Student: The target is ribosomal RNA large subunit methyltransferase H from an Acidobacteriota bacterium.

Target sequence: MKLRVLWIAPKSRSKEPAYDALTREYASRISKYQSIEASDLHNESSLLKLLEQSAGRTKPLLVLLDNRGKDITSEQFADFIESQHSADVQQLIFAIGPADGFSDAARRAASRILSFGKMTLPHELARVVLLEQIYRAFTIIRKHPYHCGHSSISRGLISPK

Starting binder: NERRERMRRMIRRLIRLIRAAIRRFLARRANGDDGDDAEEDFRMITTALRMLLRLLRALRRNQ

Predicted structure:
């Protein structure tokens, strides 16, 4: 399974290189468990095009981070990730929208809409919160391999890094 | 109410501390300081992000 973390950034990259450095650090640590890419998109249309290009082959599972999404604990998030691996999902996409949120078209295209709480954070901070929660999810899976019901994530993903 | 406002003030203060810690993390990396101090900064940032998320979840739950 390949993870993608995408955020909508309608202009040039952030003037906050510290957040980019922290993003790379979390992505590096997560990559010990699971293949991951973290990058920006110019707009929501680019996200929808990415899904359409994959349609009819290996369909990505899209998760939107939106304040109207379902509240989820860190343990529930770990169970969700492990379940997608067990279901042979090839690509799992987490998308963070602009301040105004996602359109109805994006919400209809999503497989899940999740919230980690009130998402009124600055865009860069919301990104590193998501990456921290993904990192935590893999540490939970590793710590409790029986809880996840499938040892291949805990053993296989860690071993064949 | 006062409890919610106190929580919002705590969240804003925590965000300022997180931003400062992230900038310090970058500065240590730029100076080639990859030792125990850099790892401690990363762990502090991770703990603070988890605390922030707990506060955000608590604030949402009381709506």
């Amino acid at each position: 399974m390949k993870l993608r973390v995408l955020w909508i950034a309608p202009k040039s990259r952030s003037k906050e290189p510290a957040y980019d450095a922290l993003t790379r650090e979390y992505a590096s640590r997560i990559s010990k468990y699971q293949s991951i890419e973290a990058s920006d998109l110019h707009n929501e249309s680019s996200l929808l095009k990415l899904l359409e290009q994959s349609a009819g082959r290996t369909k990505p599972l899209l998760v939107l981070l939106d304040n109207r999404g379902k509240d989820i604990t860190s343990e529930q998030f770990a169970d969700f990730i492990e379940s997608q691996h067990s279901a042979d999902v090839q690509q799992l996409i987490f998308a963070i929208g602009p301040a105004d949120g996602f359109s109805d078209a994006a919400r209809r295209a999503a497989s899940r809409i999740l919230s980690f709480g009130k998402m009124t954070l600055p865009h860069e901070l919301a990104r590193v919160v998501l990456l921290e929660q993904i990192y935590r999810a893999f540490t939970i899976i590793r710590k409790h391999p029986y809880h996840c019901g499938h040892s291949s994530i805990s053993r296989g993903l860690i071993s064949p890094k | 109410n006062e409890r919610r406002e106190r929580m919002r003030r705590m969240i804003r203060r925590l965000i300022r501390l997180i931003r400062a810690a992230i900038r310090r993390f970058l500065a240590r990396r730029a100076n080639g300081d990859d030792g125990d101090d850099a790892e401690e900064d990363f762990r502090m940032i991770t703990t603070a992000l988890r605390m922030l998320l707990r506060l955000l979840r608590a604030l949402r739950r009381n709506q």

Tutor: All structures and binding changes here come from a model's predictions, not from measurements.

Student: The first candidate changes the binder's leucine 49 to phenylalanine. In the second helix, Leu49 packs against target Tyr26, Val128 and Glu132. How does affinity change?

Tutor: Predicted affinity falls sharply. The ring reaches target Leu22, Leu125 and Val129 but loses Tyr26, and contacts along the binder's first helix rearrange. It is probably too bulky for this spot.

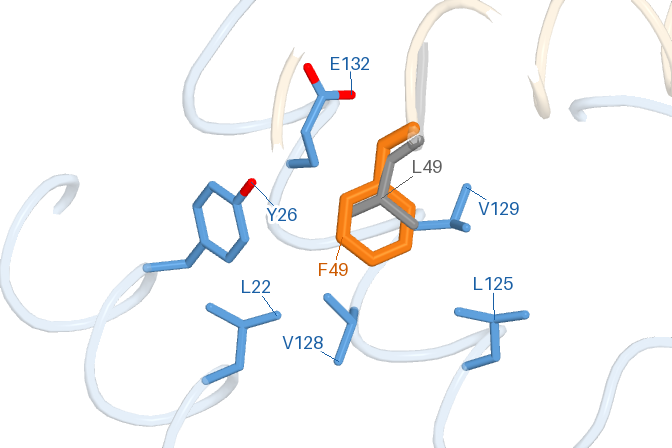
Leucine 49 to phenylalanine near target Tyr26, Val128 and Glu132, with the old side chain gray, the new one orange and the target's residues blue. Here and below, any dashes link polar atoms that lie close in one sampled model; a bond that most other predictions lack is treated as absent in the text.

Student: In the first helix, Ile15 rests on target Leu121 and Leu125. Does isoleucine 15 to leucine leave affinity intact?

Tutor: No, predicted affinity drops. Leucine keeps only Leu125, which suggests that isoleucine's branching fits this hydrophobic patch better.

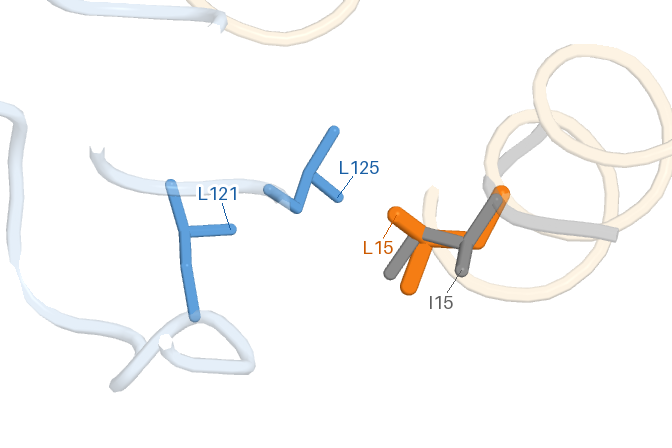
Isoleucine 15 to leucine, with target Leu121 and Leu125.

Student: Binder Leu56 also touches target Leu121. Does leucine 56 to phenylalanine hold the target more firmly than the best design so far?

Tutor: No, less firmly in the model. The ring still meets Leu121 and gains no new partner. The contacts alone don't explain the loss.

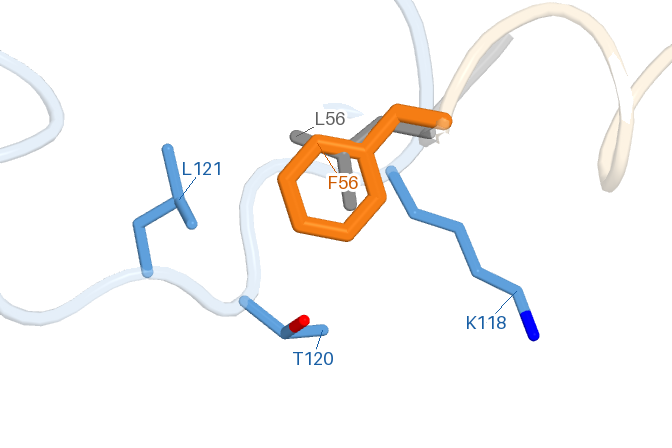
Leucine 56 to phenylalanine, with target Lys118, Thr120 and Leu121.

Student: At the binder's tail, Gln63 only grazes target Lys118. What does glutamine 63 to leucine do?

Tutor: Predicted affinity holds steady. Leucine settles against Lys118 while binder Arg57 loses its hydrogen bond to target Gln133, so a small gain and loss may cancel. The substitution isn't kept.

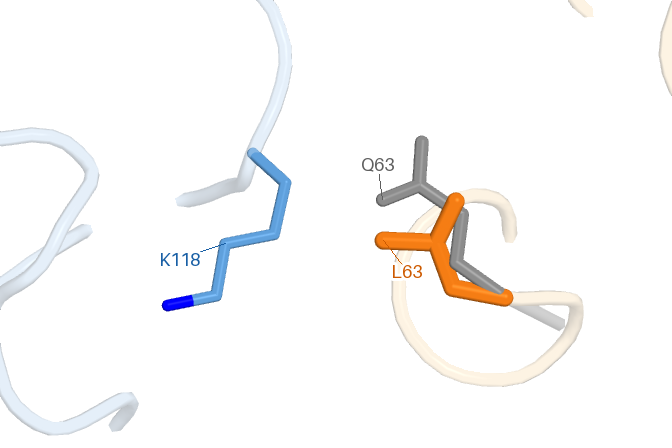
Glutamine 63 to leucine, with target Lys118.

Student: Phe42, in the second helix, lies against target Leu22, Glu25, Tyr26 and Arg29. Does affinity survive phenylalanine 42 to leucine?

Tutor: No, predicted affinity drops steeply. Leucine misses Leu22, and packing loosens further along the binder helix, including Leu49 against target Tyr26. A broad, flat ring probably covers this face of the target helix better.

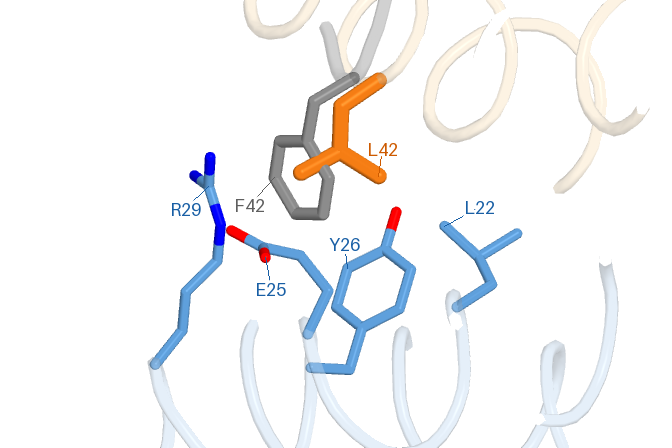
Phenylalanine 42 to leucine, with target Leu22, Glu25, Tyr26 and Arg29.

Student: Binder Glu39 forms a salt bridge with target Arg29, and Gln63 brushes target Lys118. Is binding firmer with glutamate 39 to glutamine plus glutamine 63 to tyrosine?

Tutor: No, it is predicted to be weaker. Gln39 offers Arg29 a neutral hydrogen bond, Tyr63 finds no lasting partner, and binder Arg57 lets go of target Gln133. The lost charge pairing is a plausible cause, but the substitutions aren't separated.

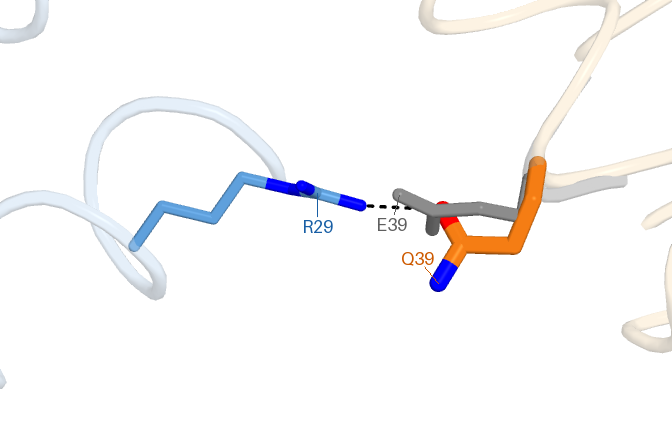
Glutamate 39 to glutamine, with target Arg29.

Student: Back to the binder's ring on target Leu22, Glu25, Tyr26 and Arg29. What follows from phenylalanine 42 to glutamate?

Tutor: Predicted affinity falls a long way, and the model cannot place the binder with confidence. There are no reliable contacts to read, but replacing a large nonpolar surface with a charge near Glu25 is likely costly.

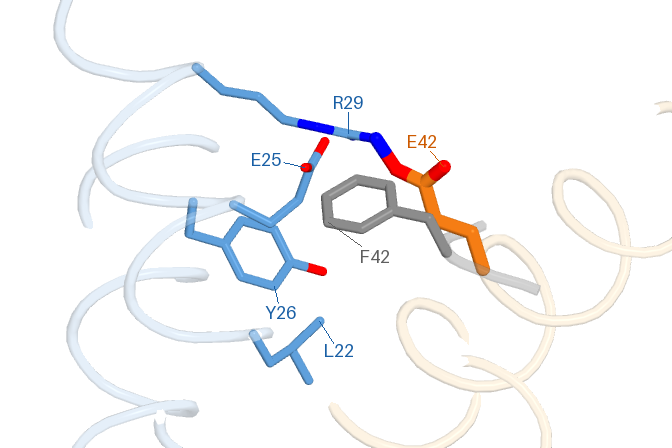
Phenylalanine 42 to glutamate, with target Leu22, Glu25, Tyr26 and Arg29.

Student: Does leucine 49 to glutamate preserve affinity, at the site against target Tyr26, Val128 and Glu132?

Tutor: No, predicted affinity drops heavily. Glutamate hydrogen-bonds to Tyr26, but sits against target Val128 and Val129, close to the negative Glu132. Burying it beside a like charge probably costs more than the bond repays.

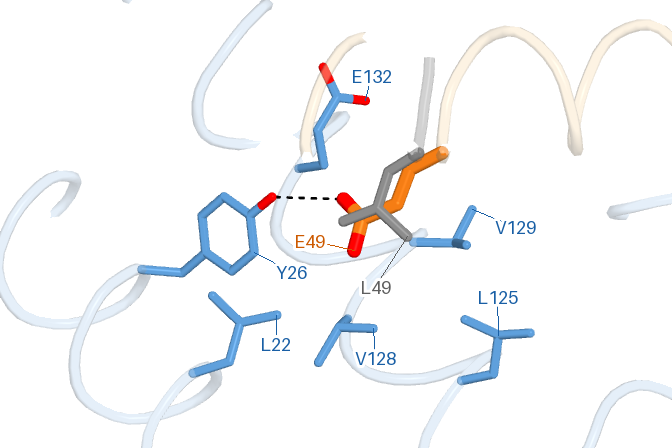
Leucine 49 to glutamate, with target Tyr26, Val128, Val129 and Glu132.

Student: Binder Leu53 contacts target Phe116, Val129 and Gln133. Does leucine 53 to tyrosine give a firmer grip?

Tutor: No, about as firm in the prediction. Tyrosine gives up Val129 but hydrogen-bonds to the backbone of target Ile72, and the salt bridge to target Asp71 passes from binder Arg60 to Arg57. It looks like an even trade, and it isn't kept.

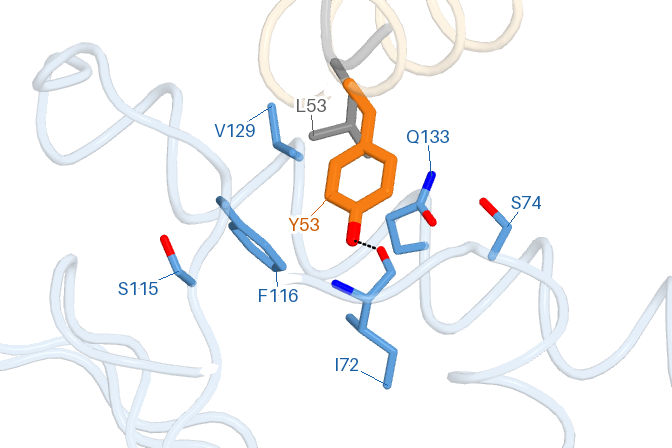
Leucine 53 to tyrosine, with target Ile72, Phe116, Val129 and Gln133.

Student: Binder Arg19 skims target Tyr19 and Pro122. Arg60 lies on target Gly117, hydrogen-bonds to Ser115 and the Asn67 backbone, and pairs with Asp71. What about arginine 19 to leucine with arginine 60 to isoleucine?

Tutor: Predicted affinity falls. Leu19 meets target Glu16 and Tyr19, while Ile60 rests on Gly117 and Lys118 without those polar bonds. The whole binder also shifts, so neither substitution can be singled out.

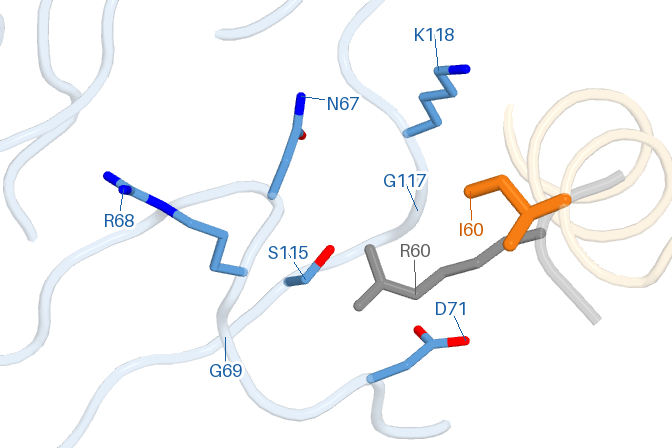
Arginine 60 to isoleucine, with target Asn67, Asp71, Ser115, Gly117 and Lys118.

Student: Does leucine 49 to methionine, again facing target Tyr26, Val128 and Glu132, leave affinity intact?

Tutor: No, predicted affinity drops, though less than with phenylalanine or glutamate. Methionine keeps those partners and adds Val129, but binder Leu52 and Leu53 slip off target Leu125 and Phe116. Leucine's compact shape seems to seat the helix best.

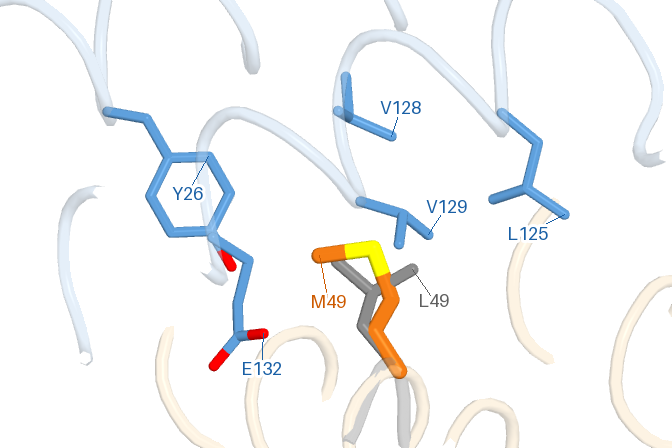
Leucine 49 to methionine, with target Tyr26, Val128, Val129 and Glu132.

Student: Binder Phe25 covers target Ala21, Leu22 and Glu25, and Leu53 meets Phe116, Val129 and Gln133. Do phenylalanine 25 to tyrosine and leucine 53 to valine tighten binding?

Tutor: No, predicted binding is about equally firm. Tyr25 adds a hydrogen bond to Glu25, while the shorter Val53 reaches only Gln133. The effects may be small or may offset each other. This pair isn't adopted.

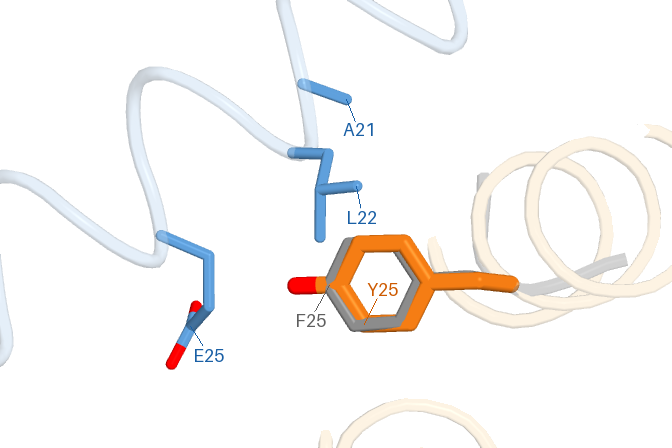
Phenylalanine 25 to tyrosine, with target Ala21, Leu22 and Glu25.

Student: Binder Arg57 touches target Thr73 and bonds to Gln133 and the Ile72 backbone, while Arg60 engages Asn67, Asp71, Ser115 and Gly117. What comes of arginine 57 to histidine with arginine 60 to serine?

Tutor: Predicted affinity holds steady. His57 leans on target Phe116, Ser60 bonds to the Lys118 backbone, and binder Ile11 and Leu56 pick up target Met119. New packing apparently makes up for the arginines' network. The starting design remains the best so far.

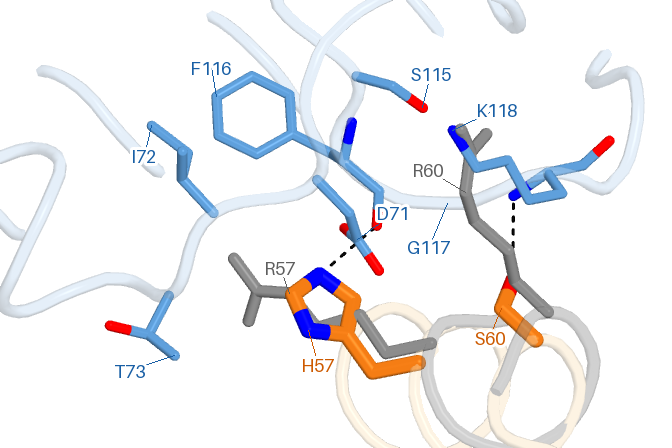
Arginine 57 to histidine and arginine 60 to serine, with target Asp71, Ile72, Phe116 and Lys118.

Student: Binder Ala30 has no stable contact, and Leu53 touches target Phe116, Val129 and Gln133. Is affinity intact after alanine 30 to arginine with leucine 53 to valine?

Tutor: Predicted affinity actually increases, and both substitutions carry forward. Arg30 just brushes target Pro17, and Val53 keeps only Gln133. These contacts don't explain the gain, and neither substitution can claim it alone.

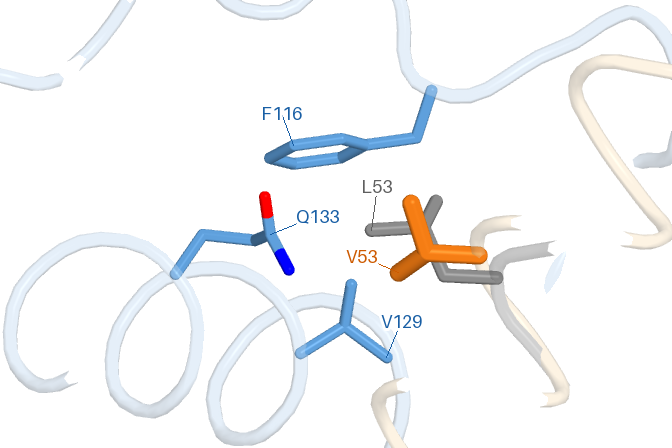
Leucine 53 to valine, with target Phe116, Val129 and Gln133.

Student: Binder Ile22 sits on target Ala18, Tyr19 and Leu22, and Phe42 on Leu22, Glu25, Tyr26 and Arg29. Do isoleucine 22 to valine and phenylalanine 42 to methionine bind more firmly than the best design so far?

Tutor: No, less firmly by prediction. Val22 loses Tyr19, while Met42 keeps the ring's partners. Given the earlier results at position 42, I suspect the missing ring, though the substitutions are confounded.

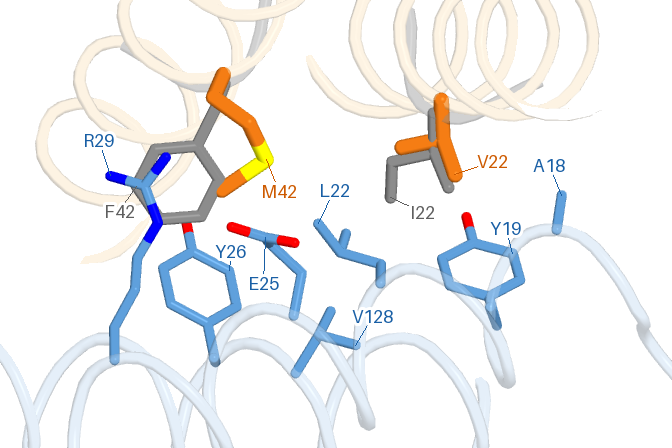
Isoleucine 22 to valine and phenylalanine 42 to methionine, with target Ala18, Tyr19, Leu22 and Tyr26.

Student: What about isoleucine 22 to alanine alone, at that spot against target Ala18, Tyr19 and Leu22?

Tutor: Predicted affinity rises, making this the best design so far. Alanine still touches Tyr19 and Leu22. Binder Arg19 and Arg23 now pack against target Tyr19 and Glu16, although a few contacts go, including Phe42 with target Leu22. The small side chain may let the first helix settle more favorably.

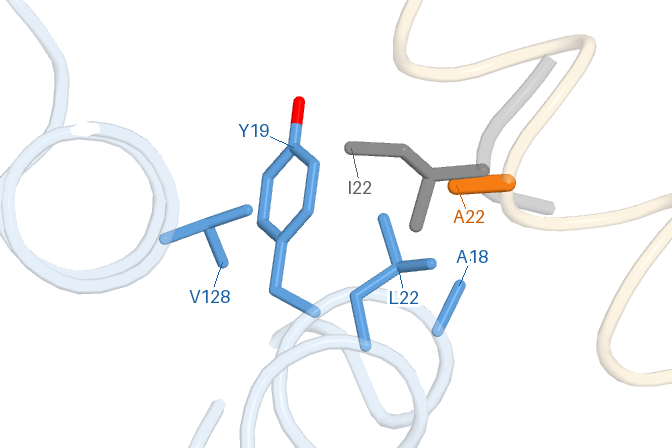
Isoleucine 22 to alanine, with target Ala18, Tyr19 and Leu22.

Student: Binder Phe42 now rests on target Glu25, Tyr26 and Arg29, and Leu59 has no consistent partner. Does affinity withstand phenylalanine 42 to glutamate with leucine 59 to methionine?

Tutor: No, predicted affinity drops. Glu42 pairs with target Arg29 but sits near the negative Glu25, and Met59 stays unengaged. Binder Glu39 loses its bridge to Arg29, and Thr46 its bond to target Tyr26. Glutamate is the likelier cause, since it also fared badly alone.

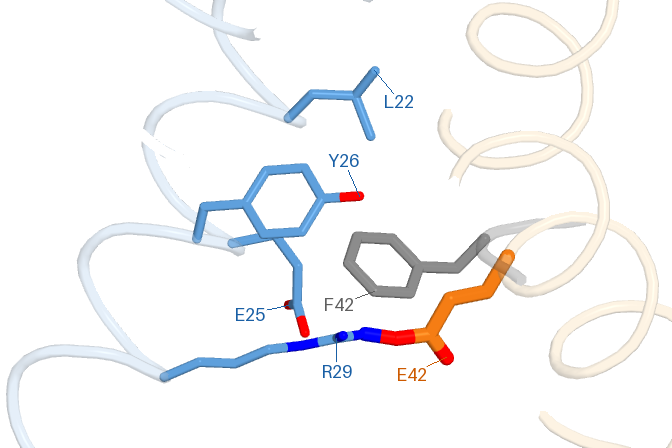
Phenylalanine 42 to glutamate, with target Glu25, Tyr26 and Arg29.

Student: Binder Arg57 now engages target Ile72 and Thr73, and Arg60 engages Asn67, Gly69, Asp71, Ser115 and Gly117. Is the target held more firmly with arginine 57 to leucine and arginine 60 to serine?

Tutor: No, about as firmly in the model. Leu57 nestles against target Asp71, Ile72, Thr73 and Phe116, Ser60 meets Gly117 and Lys118, and Met119 joins the interface again. Packing seems able to replace hydrogen bonds at these loops. The pair isn't kept.

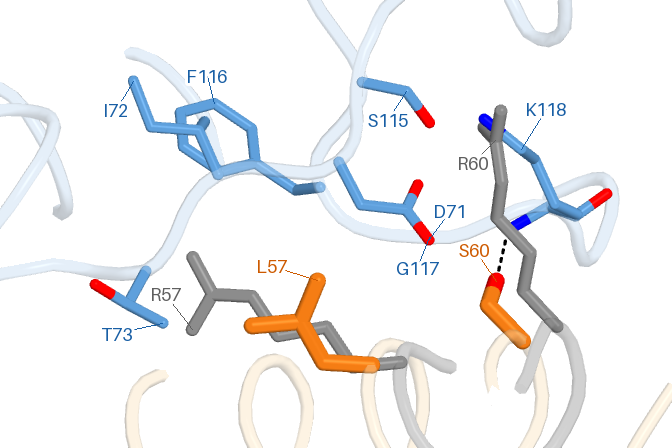
Arginine 57 to leucine and arginine 60 to serine, with target Ile72, Thr73, Phe116 and Lys118.

Student: Binder Arg30 scarcely reaches target Pro17. What does arginine 30 to isoleucine do?

Tutor: Predicted affinity holds steady. Isoleucine makes no lasting contact, so the earlier gain probably doesn't depend on arginine's charge or its touch on Pro17. Arg30 stays.

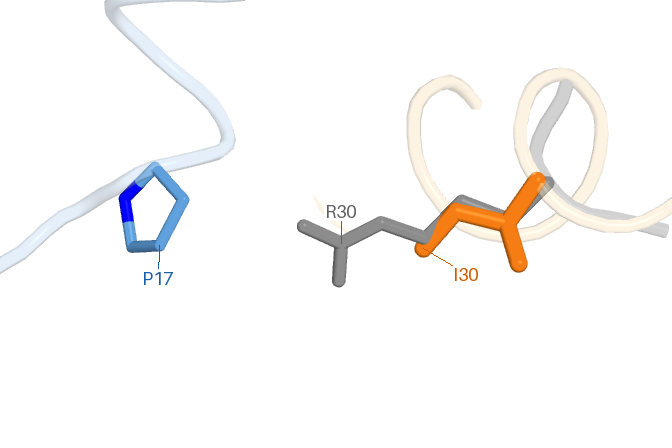
Arginine 30 to isoleucine, with target Pro17.

Student: Which design is best overall?

Tutor: The one combining isoleucine 22 to alanine, alanine 30 to arginine and leucine 53 to valine. It is predicted to bind far better than the start, with a confidently modelled interface.

Final binder: NERRERMRRMIRRLIRLIRAAARRFLARRRNGDDGDDAEEDFRMITTALRMLVRLLRALRRNQ

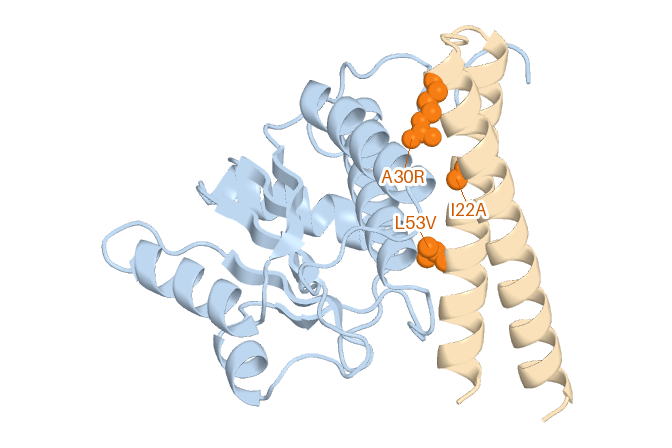
The final complex, with the target pale blue, the binder pale orange and the side chains that differ from the start as orange spheres.

Student: What does this target want from a binder?

Tutor: The predictions favor closely fitted nonpolar side chains: phenylalanine at binder position 42 against target Glu25, Tyr26 and Arg29, leucine at 49 against Tyr26, Val128 and Glu132, and Ile15 and Leu56 on target Leu121. They prefer a small alanine at binder position 22, facing target Tyr19 and Leu22. Binder Glu39 looks worth keeping opposite target Arg29, though it was never changed alone.

Binder positions 30, 53 and 63 appear more forgiving, and 57 and 60 can together trade polar bonds for packing. The predictions argue against larger rings at 49 or 56, losing the ring at 42, and placing negative charges against target Glu25 or Glu132.